Designing a minibinder for a putative transcriptional regulator from Spirochaetales

Target sequence: MDGIKERIKQVRTFLNISQREFSKRIFISPTLLGEIELGNRKVKDRTILLISTEFNVNKDWLLNGDGDMFSVPPPDIQLEKLIDIFKQLDKPLRDYLLEQSKGLLKIQKENIDKE

Starting binder sequence: EEEEEEEDEEEEREEMRKMEAMMRYEVEEYERYAREMEEIKRRGGGGEEARMELLKLEPILLRIKKKLIVLAKMMLVVELADLQ

The two are predicted to dock like this:
């Protein structure tokens, strides 16, 4: 009965936040969110991942209604360590770390394409 | 069909740019508040007024730290999805 557009709206209304605030937190336009909730735009996999990550929504529930609406996110010890290191760096070194991190992602993407 | 795919890719790049911009903003905000806390500690010498000021700033740093963790996760999952 309910589809993904209805479940996205259920998440937003349960959290009691506007379309504008919801879309802002997942970095999509309010127009795109509105079109998604109306059924006028397909929900991309990346948008599903953004909702799941920002609001701790169970991805399987969002896609097909299985399980609970919300999940408990796993601990991310490596990211916490990285942020702790980031806080201790001077601004030039923080900028350097950010640029190297982007470079690493590009290298990873290129290596997967080669394999 | 090809026009639609190009619009989707531009939307995705704009989403990533927004995440990157927010990351930079939150890092700079974290830096600013952290420097303010260090100044208060240095000037206040452990007095009660300095302690109360520090207690107001600690929750702000914690909120920024939580935002940074979520932002980093969002950027990673989006990049991995794009590799599919």
């Amino acid at each position: 009965m309910d589809g993904i557009k209805e479940r996205i709206k259920q998440v937003r209304t349960f959290l009691n936040i506007s379309q504008r605030e919801f879309s802002k937190r997942i970095f999509i336009s309010p127009t795109l969110l509105g079109e998604i909730e109306l059924g006028n735009r397909k929900v991309k996999d990346r948008t599903i991942l953004l909702i799941s990550t920002e609001f701790n929504v169970n991805k399987d529930w969002l896609l097909n209604g299985d399980g609970d609406m919300f999940s408990v996110p796993p601990p991310d010890i490596q990211l916490e360590k990285l942020i702790d290191i980031f806080k201790q760096l001077d601004k030039p070194l923080r900028d350097y770390l950010l640029e190297q991190s982007k470079g690493l992602l590009k290298i990873q993407k290129e290596n997967i394409d080669k394999e | 069909e090809e026009e639609e795919e190009e619009e989707d890719e531009e939307e995705e790049r704009e989403e990533m740019r927004k995440m990157e911009a927010m990351m930079r903003y939150e890092v700079e905000e974290y830096e600013r508040y952290a420097r303010e806390m260090e100044e208060i500690k240095r000037r206040g010498g452990g007095g009660e007024e300095a302690r109360m000021e520090l207690l107001k700033l600690e929750p702000i740093l914690l909120r920024i730290k939580k935002k940074l963790i979520v932002l980093a996760k969002m950027m990673l999952v989006v990049e991995l999805a794009d590799l599919q």

All structures and binding effects described here are predicted by computation, and none was measured in a laboratory.

What happens when the binder's first helix takes the mutations E11H+K18I? The starting design has no reliable placement on the target, so neither old residue has a known partner. The pair is predicted to impair binding. This candidate also fails to settle, leaving no contacts to explain the result, and the starting design remains the parent, the best design so far.

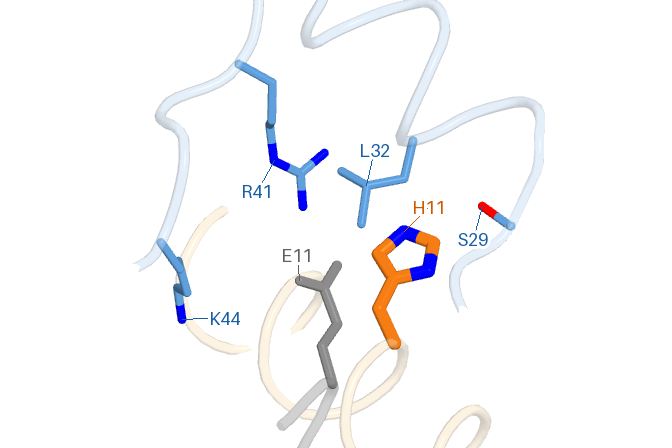
E11H near the target's Ser29, Leu32, Arg41 and Lys44, with the old side chain gray, the new one orange and target residues blue. Throughout, dashed lines are the polar contacts of just the one model drawn; the text follows the consensus of the predictions, so the two can differ.

Would V27Y+D82Y, which puts a tyrosine in each helix, make a difference? Again the old residues have no established contacts. The mutations are predicted to impair binding and are dropped. With the binder still unplaced, the cause is unclear.

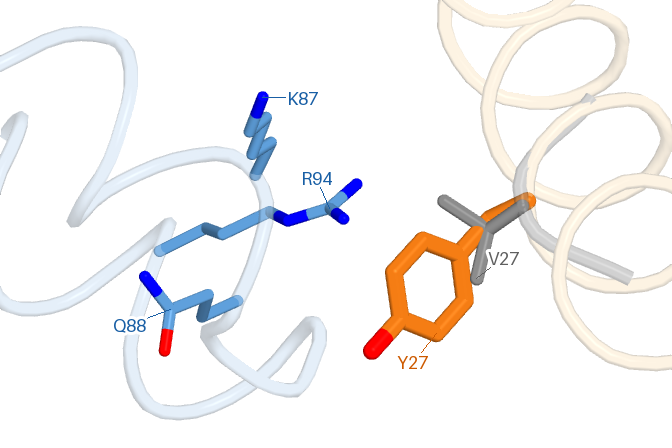
V27Y with the target's Lys87, Gln88 and Arg94.

How about K67R+A81M, at two second-helix positions also without known partners? This candidate is predicted to improve binding and becomes the parent. The binder now has a defined pose: Arg67 forms a salt bridge with the target's Glu54, and Met81 lies against the target's Asp45, Arg46 and Leu49. Methionine reaches surface that alanine cannot, though either mutation could be responsible.

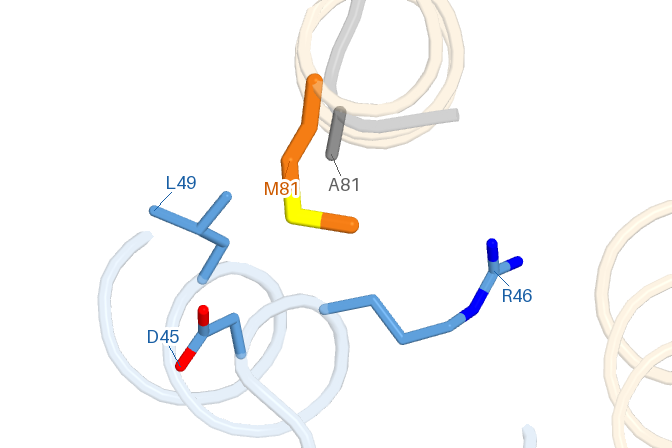
A81M with the target's Asp45, Arg46 and Leu49.

What follows from E7R+M22Q, when the binder's Glu7 has no stable partner and its Met22 rests on the target's Phe27? Binding is predicted to improve, and both mutations are kept. Gln22 stays on Phe27, joined by the binder's Glu15, while Arg7 lies against the target's Arg41 despite their like charges. The Arg67 salt bridge disappears, so the contacts offer no simple explanation.

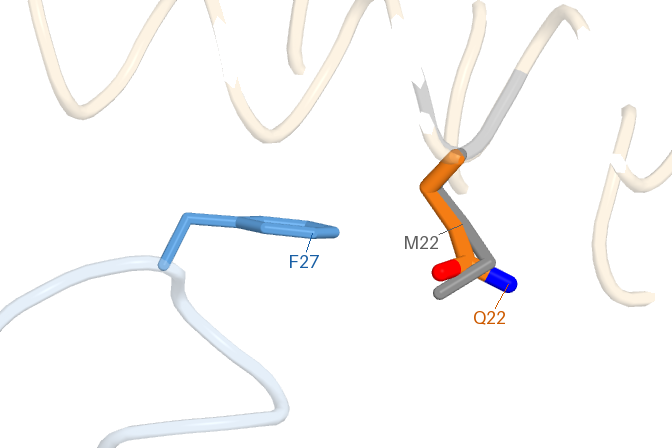
M22Q with the target's Phe27.

Consider V27Q+K65R+V78Y: what does it do, given that only Val78 of the three touches the target, at Leu50? It is predicted to impair binding and is discarded. Tyr78 adds hydrogen bonds to the target's Arg46 and Phe27 backbone, but the pose shifts and the binder's Glu11 and Glu15 lose salt bridges to the target's Lys44 and Arg46. The ring may be too bulky here, although it is not tested alone.

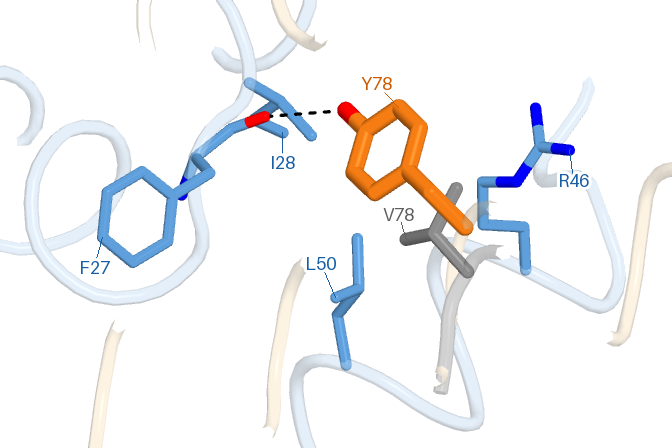
V78Y with the target's Phe27, Ile28, Arg46 and Leu50.

Where does M19K+Y30S lead? The binder's Met19 sits on the target's Phe27 and Leu50, while its Tyr30 makes no lasting contact. The pair is predicted to impair binding severely, and the parent stays. No dependable pose survives. Placing a charge against a hydrophobic patch is the likely cost, though losing Tyr30 could also affect the binder's fold.

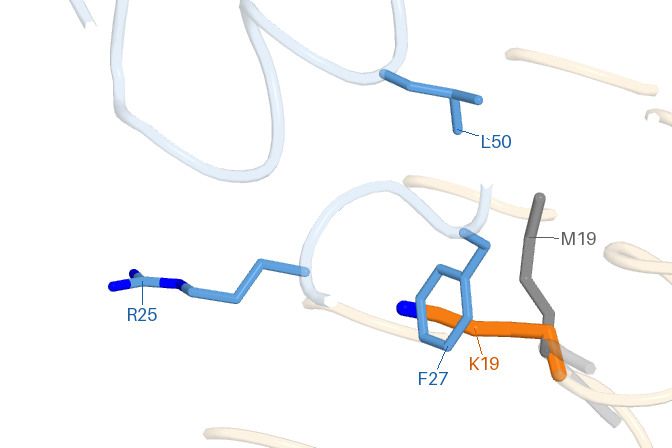
M19K on the parent's pose, with the target's Arg25, Phe27 and Leu50.

And E12R+E20D+K73H? The binder's Glu12 pairs with the target's Lys44 and Arg46, its Glu20 has no partner, and its Lys73 grazes the target's Thr53. This combination is predicted to impair binding greatly and is set aside. The binder again loses its placement, plausibly because Arg12 brings repulsion where an acid once met basic residues.

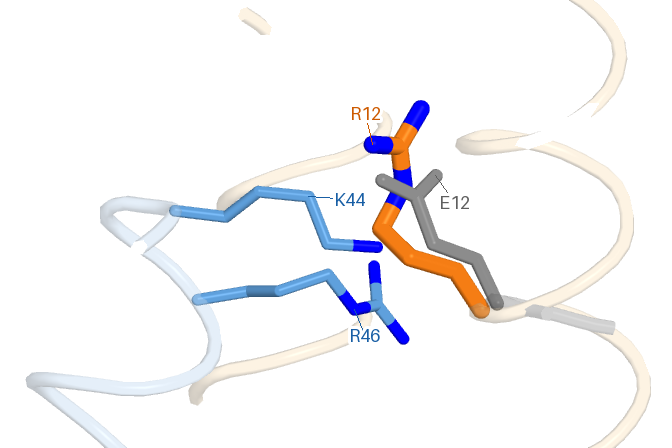
E12R on the parent's pose, with the target's Lys44 and Arg46.

What does V78L do by itself, at the valine that touches the target's Leu50? It is predicted to improve binding, giving a new parent. Leu78 reaches the target's Arg46 as well as Leu50, although the binder's Lys18 slips off Phe27 and its Met19 off Leu50. Leucine probably fills the space better than valine without tyrosine's bulk.

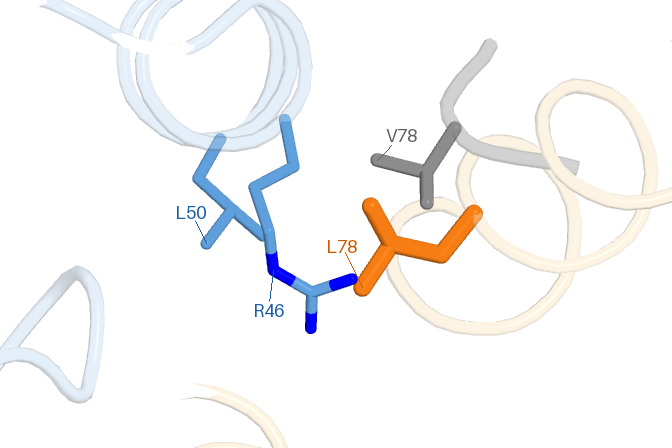
V78L with the target's Arg46 and Leu50.

How does V70K+M74K fare? The binder's Val70 touches the target's Glu54, and its Met74 lies among the target's Phe27, Leu50, Thr53 and Glu54. The lysines are predicted to impair binding and are not kept. Both make new hydrogen bonds to the target's backbone, and Lys74 forms a salt bridge with Glu54. These gains may not repay the cost of partly burying a charge beside Phe27 and Leu50.

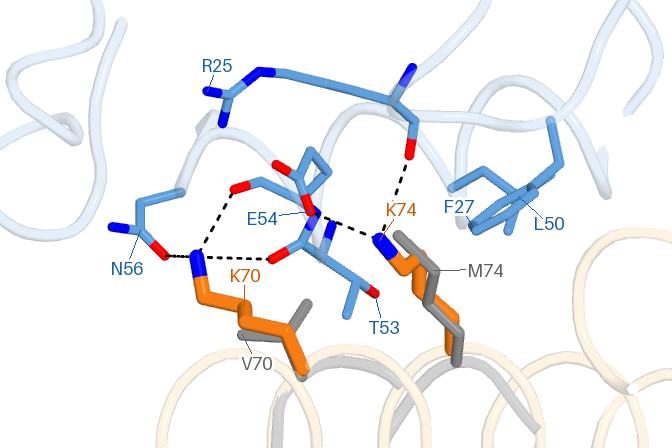
M74K and V70K with the target's Arg25, Phe27, Leu50, Thr53, Glu54 and Asn56.

Does Y33F matter, removing a hydroxyl from a first-helix residue with no regular target contact? Predicted binding is essentially unchanged, so the tyrosine stays. The pose shifts, but Phe33 finds no partner either.

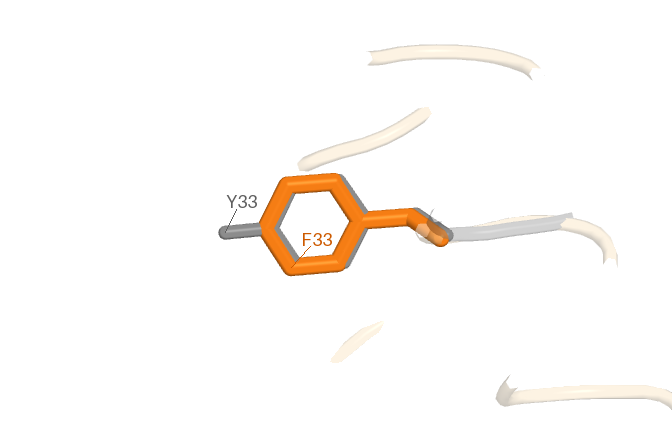
Y33F, with no target residue close enough to be drawn.

What about E9R+L83A, where the binder's Glu9 has no partner and its Leu83 touches the target's Lys102 and Leu105? The predicted effect on binding is negligible, and the parent is retained. Arg9 contacts nothing, and Ala83 keeps only Lys102, suggesting that the packing at this tip contributes little.

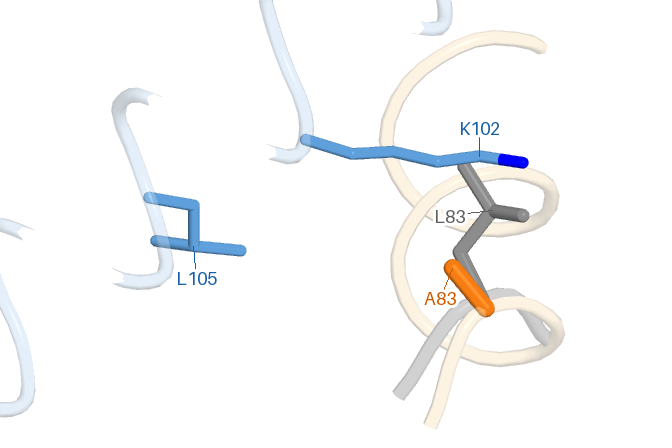
L83A with the target's Lys102 and Leu105.

What comes of E11A+M74I? The binder's Glu11 now pairs with the target's Arg41, and its Met74 still occupies the site beside the target's Phe27 and Leu50. These mutations are predicted to impair binding sharply and are rejected. The candidate has no reliable pose. Alanine cannot make the salt bridge, and branched isoleucine may fit less well than flexible methionine; either could be to blame.

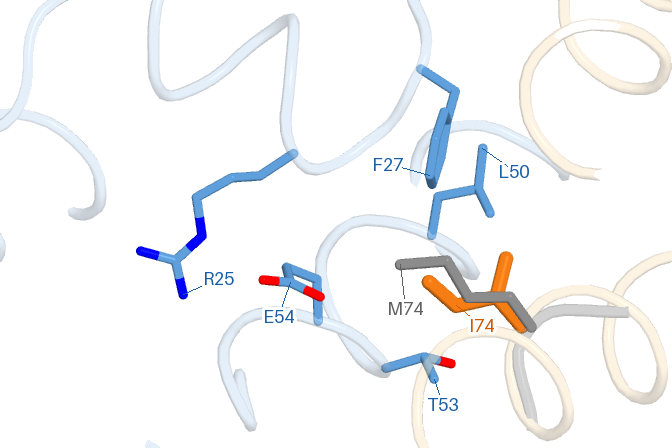
M74I on the parent's pose, with the target's Arg25, Phe27, Leu50, Thr53 and Glu54.

What if E12Q+E15V+M81V is applied? All three old residues meet the target's Arg46. Glu12 also pairs with the target's Lys44, Glu15 touches its Phe27 and Ile28, and Met81 its Asp45 and Leu49. Binding is predicted to be impaired, so the parent stands. In a shifted pose, the salt bridges from positions 12 and 15 are gone and Val81 falls short of the target. The binder's Asp8 moves to Arg46, apparently without making up the loss.

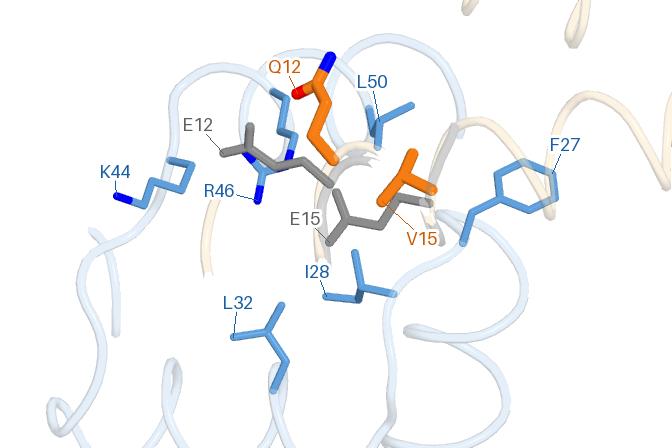
E15V and E12Q with the target's Phe27, Ile28, Leu32, Lys44, Arg46 and Leu50.

How does E15Q+E28R+L80E compare? The binder's Glu15 forms a salt bridge with the target's Arg46, its Glu28 has no partner, and its Leu80 touches the target's Leu105. This trio is predicted to improve binding and is carried forward. Gln15 hydrogen-bonds to Arg46 and to the target's backbone at Ile26 and Phe27, while the binder's Asp8 takes over the target's Lys44 from Glu12. Arg28 touches nothing, and Glu80 still meets Leu105. Glutamine is the likeliest contributor, since its amide can donate hydrogen bonds that glutamate and valine cannot.

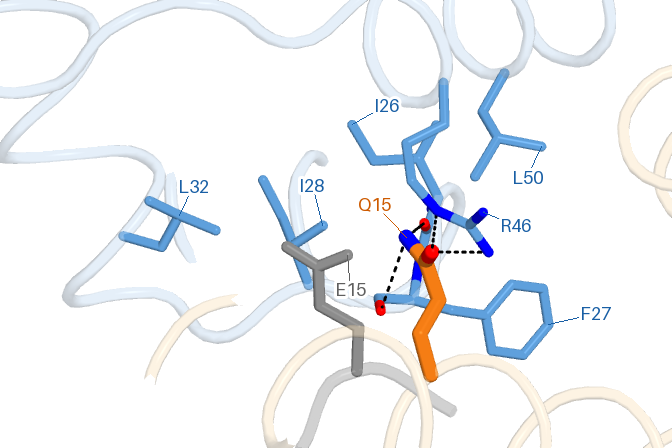
E15Q with the target's Ile26, Phe27, Ile28, Leu32, Arg46 and Leu50.

What is the effect of K56V+R63Y, replacing two basic second-helix residues that lack steady contacts? The pair is predicted to improve binding and makes the new parent. The pose shifts, with Val56 against the target's Arg94 and Tyr63 against its Glu80 and Ile83. The binder's Glu29 and Tyr33 now meet the target's Lys87, and its Glu49 pairs with the target's Lys91, while Val70 loosens from Glu54. Shedding positive charge and adding packing surface probably suits this basic region.

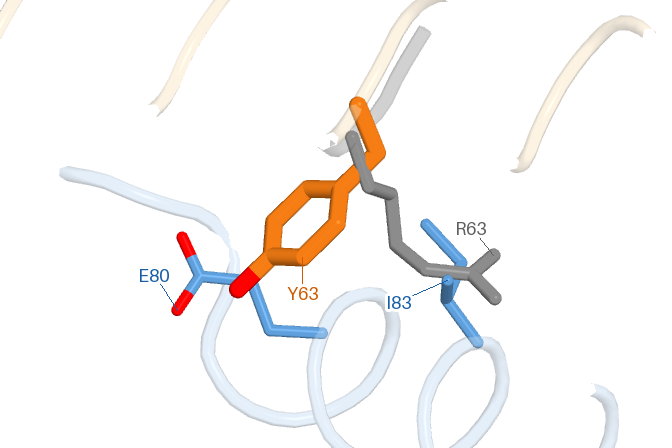
R63Y with the target's Glu80 and Ile83.

Would K18R+E49T change things, with the binder's Lys18 just brushing the target's Phe27 and its Glu49 paired with the target's Lys91? Binding is predicted to stay about the same, and neither mutation is adopted. Arg18 remains marginal and Thr49 loses the salt bridge, which therefore seems dispensable.

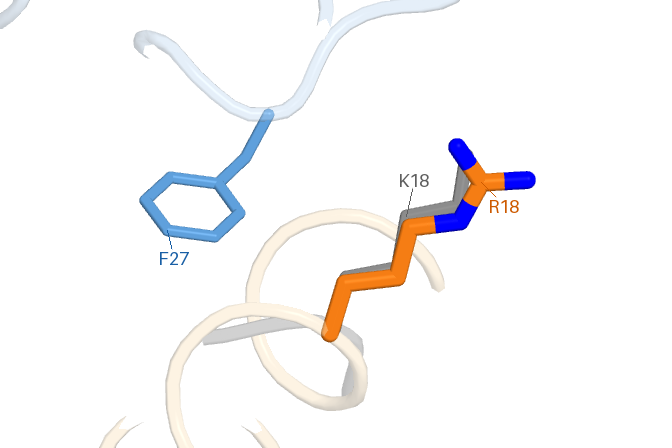
K18R with the target's Phe27.

And K18R+Y33F+R43Q? Beyond that light touch from Lys18, the binder's Tyr33 rests on the target's Lys87 and its Arg43 has no partner. No appreciable change in binding is predicted, so the parent holds. Phe33 keeps the packing, which suggests the hydroxyl is unnecessary. The binder's Tyr25 and Arg32 gain hydrogen bonds to Lys87 as Glu49 loses its salt bridge, with no evident net benefit.

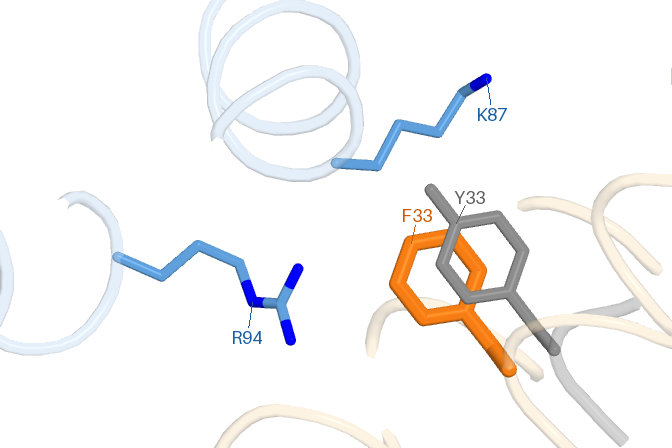
Y33F with the target's Lys87 and Arg94.

What does E49T+V70L bring, when the binder's Glu49 pairs with the target's Lys91 and its Val70 only skims the target's Thr53 and Glu54? It is predicted to impair binding and is not taken up. Thr49 again has no partner. Leu70 packs against Thr53 and Glu54, but the binder's Gln15 loses the target's Leu50 and its Glu53 stops packing on Lys91. Since E49T was tolerated earlier, the larger residue at 70 is the likelier cause, perhaps by nudging the surfaces apart.

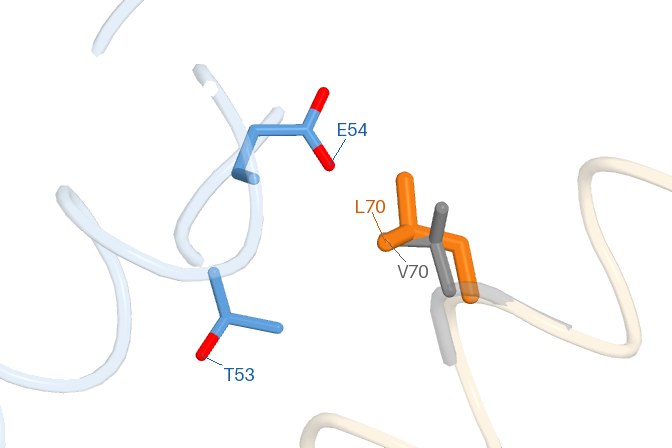
V70L with the target's Thr53 and Glu54.

What happens with E53D, which shortens a binder acid that packs and pairs with the target's Lys91? Predicted binding hardly moves, and Glu53 stays. Asp53 keeps the salt bridge but loses the packing and sits near the target's like-charged Asp95. The charge may matter more here than the length.

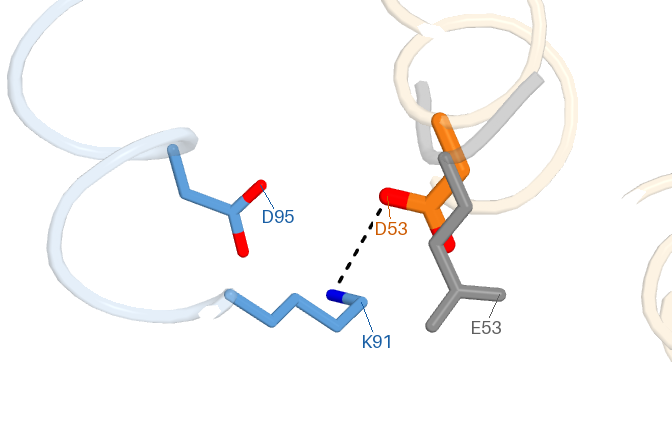
E53D with the target's Lys91 and Asp95.

The best design overall carries E7R+E15Q+M22Q+E28R+K56V+R63Y+K67R+V78L+L80E+A81M. It is predicted to bind far better than the starting design, with a well-defined interface.

Final binder sequence: EEEEEERDEEEEREQMRKMEAQMRYEVREYERYAREMEEIKRRGGGGEEARMELLVLEPILLYIKKRLIVLAKMMLVLEEMDLQ

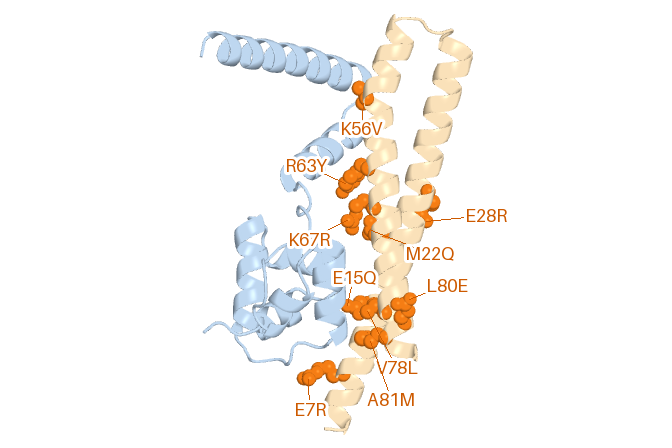
The final complex, with the target pale blue, the binder pale orange and the side chains that differ from the start as orange spheres.

What does this target want from a binder? The predictions favor flexible hydrophobic side chains around the target's Phe27 and Leu50, supplied by the binder's Met19, Met74 and Leu78, with Met81 reaching toward the target's Leu49. Beside this patch they favor glutamine at binder position 15 for backbone hydrogen bonds, and acids at 8, 11 and 12 facing the target's Arg41, Lys44 and Arg46. At a second patch, they favor uncharged packing residues, Val56 and Tyr63, against the target's Arg94 and Ile83. Binder positions 18, 33, 49 and 83 look more forgiving.

The predictions argue against positive charge at binder positions 12, 19 and 74, isoleucine at 74, a bulky ring at 78, a short side chain at 81 and larger ones at 70. These cautions are inferred from combined mutations, and only Leu78 shows a predicted gain on its own. Extra hydrogen bonds or salt bridges appear to help little if they disturb the hydrophobic center.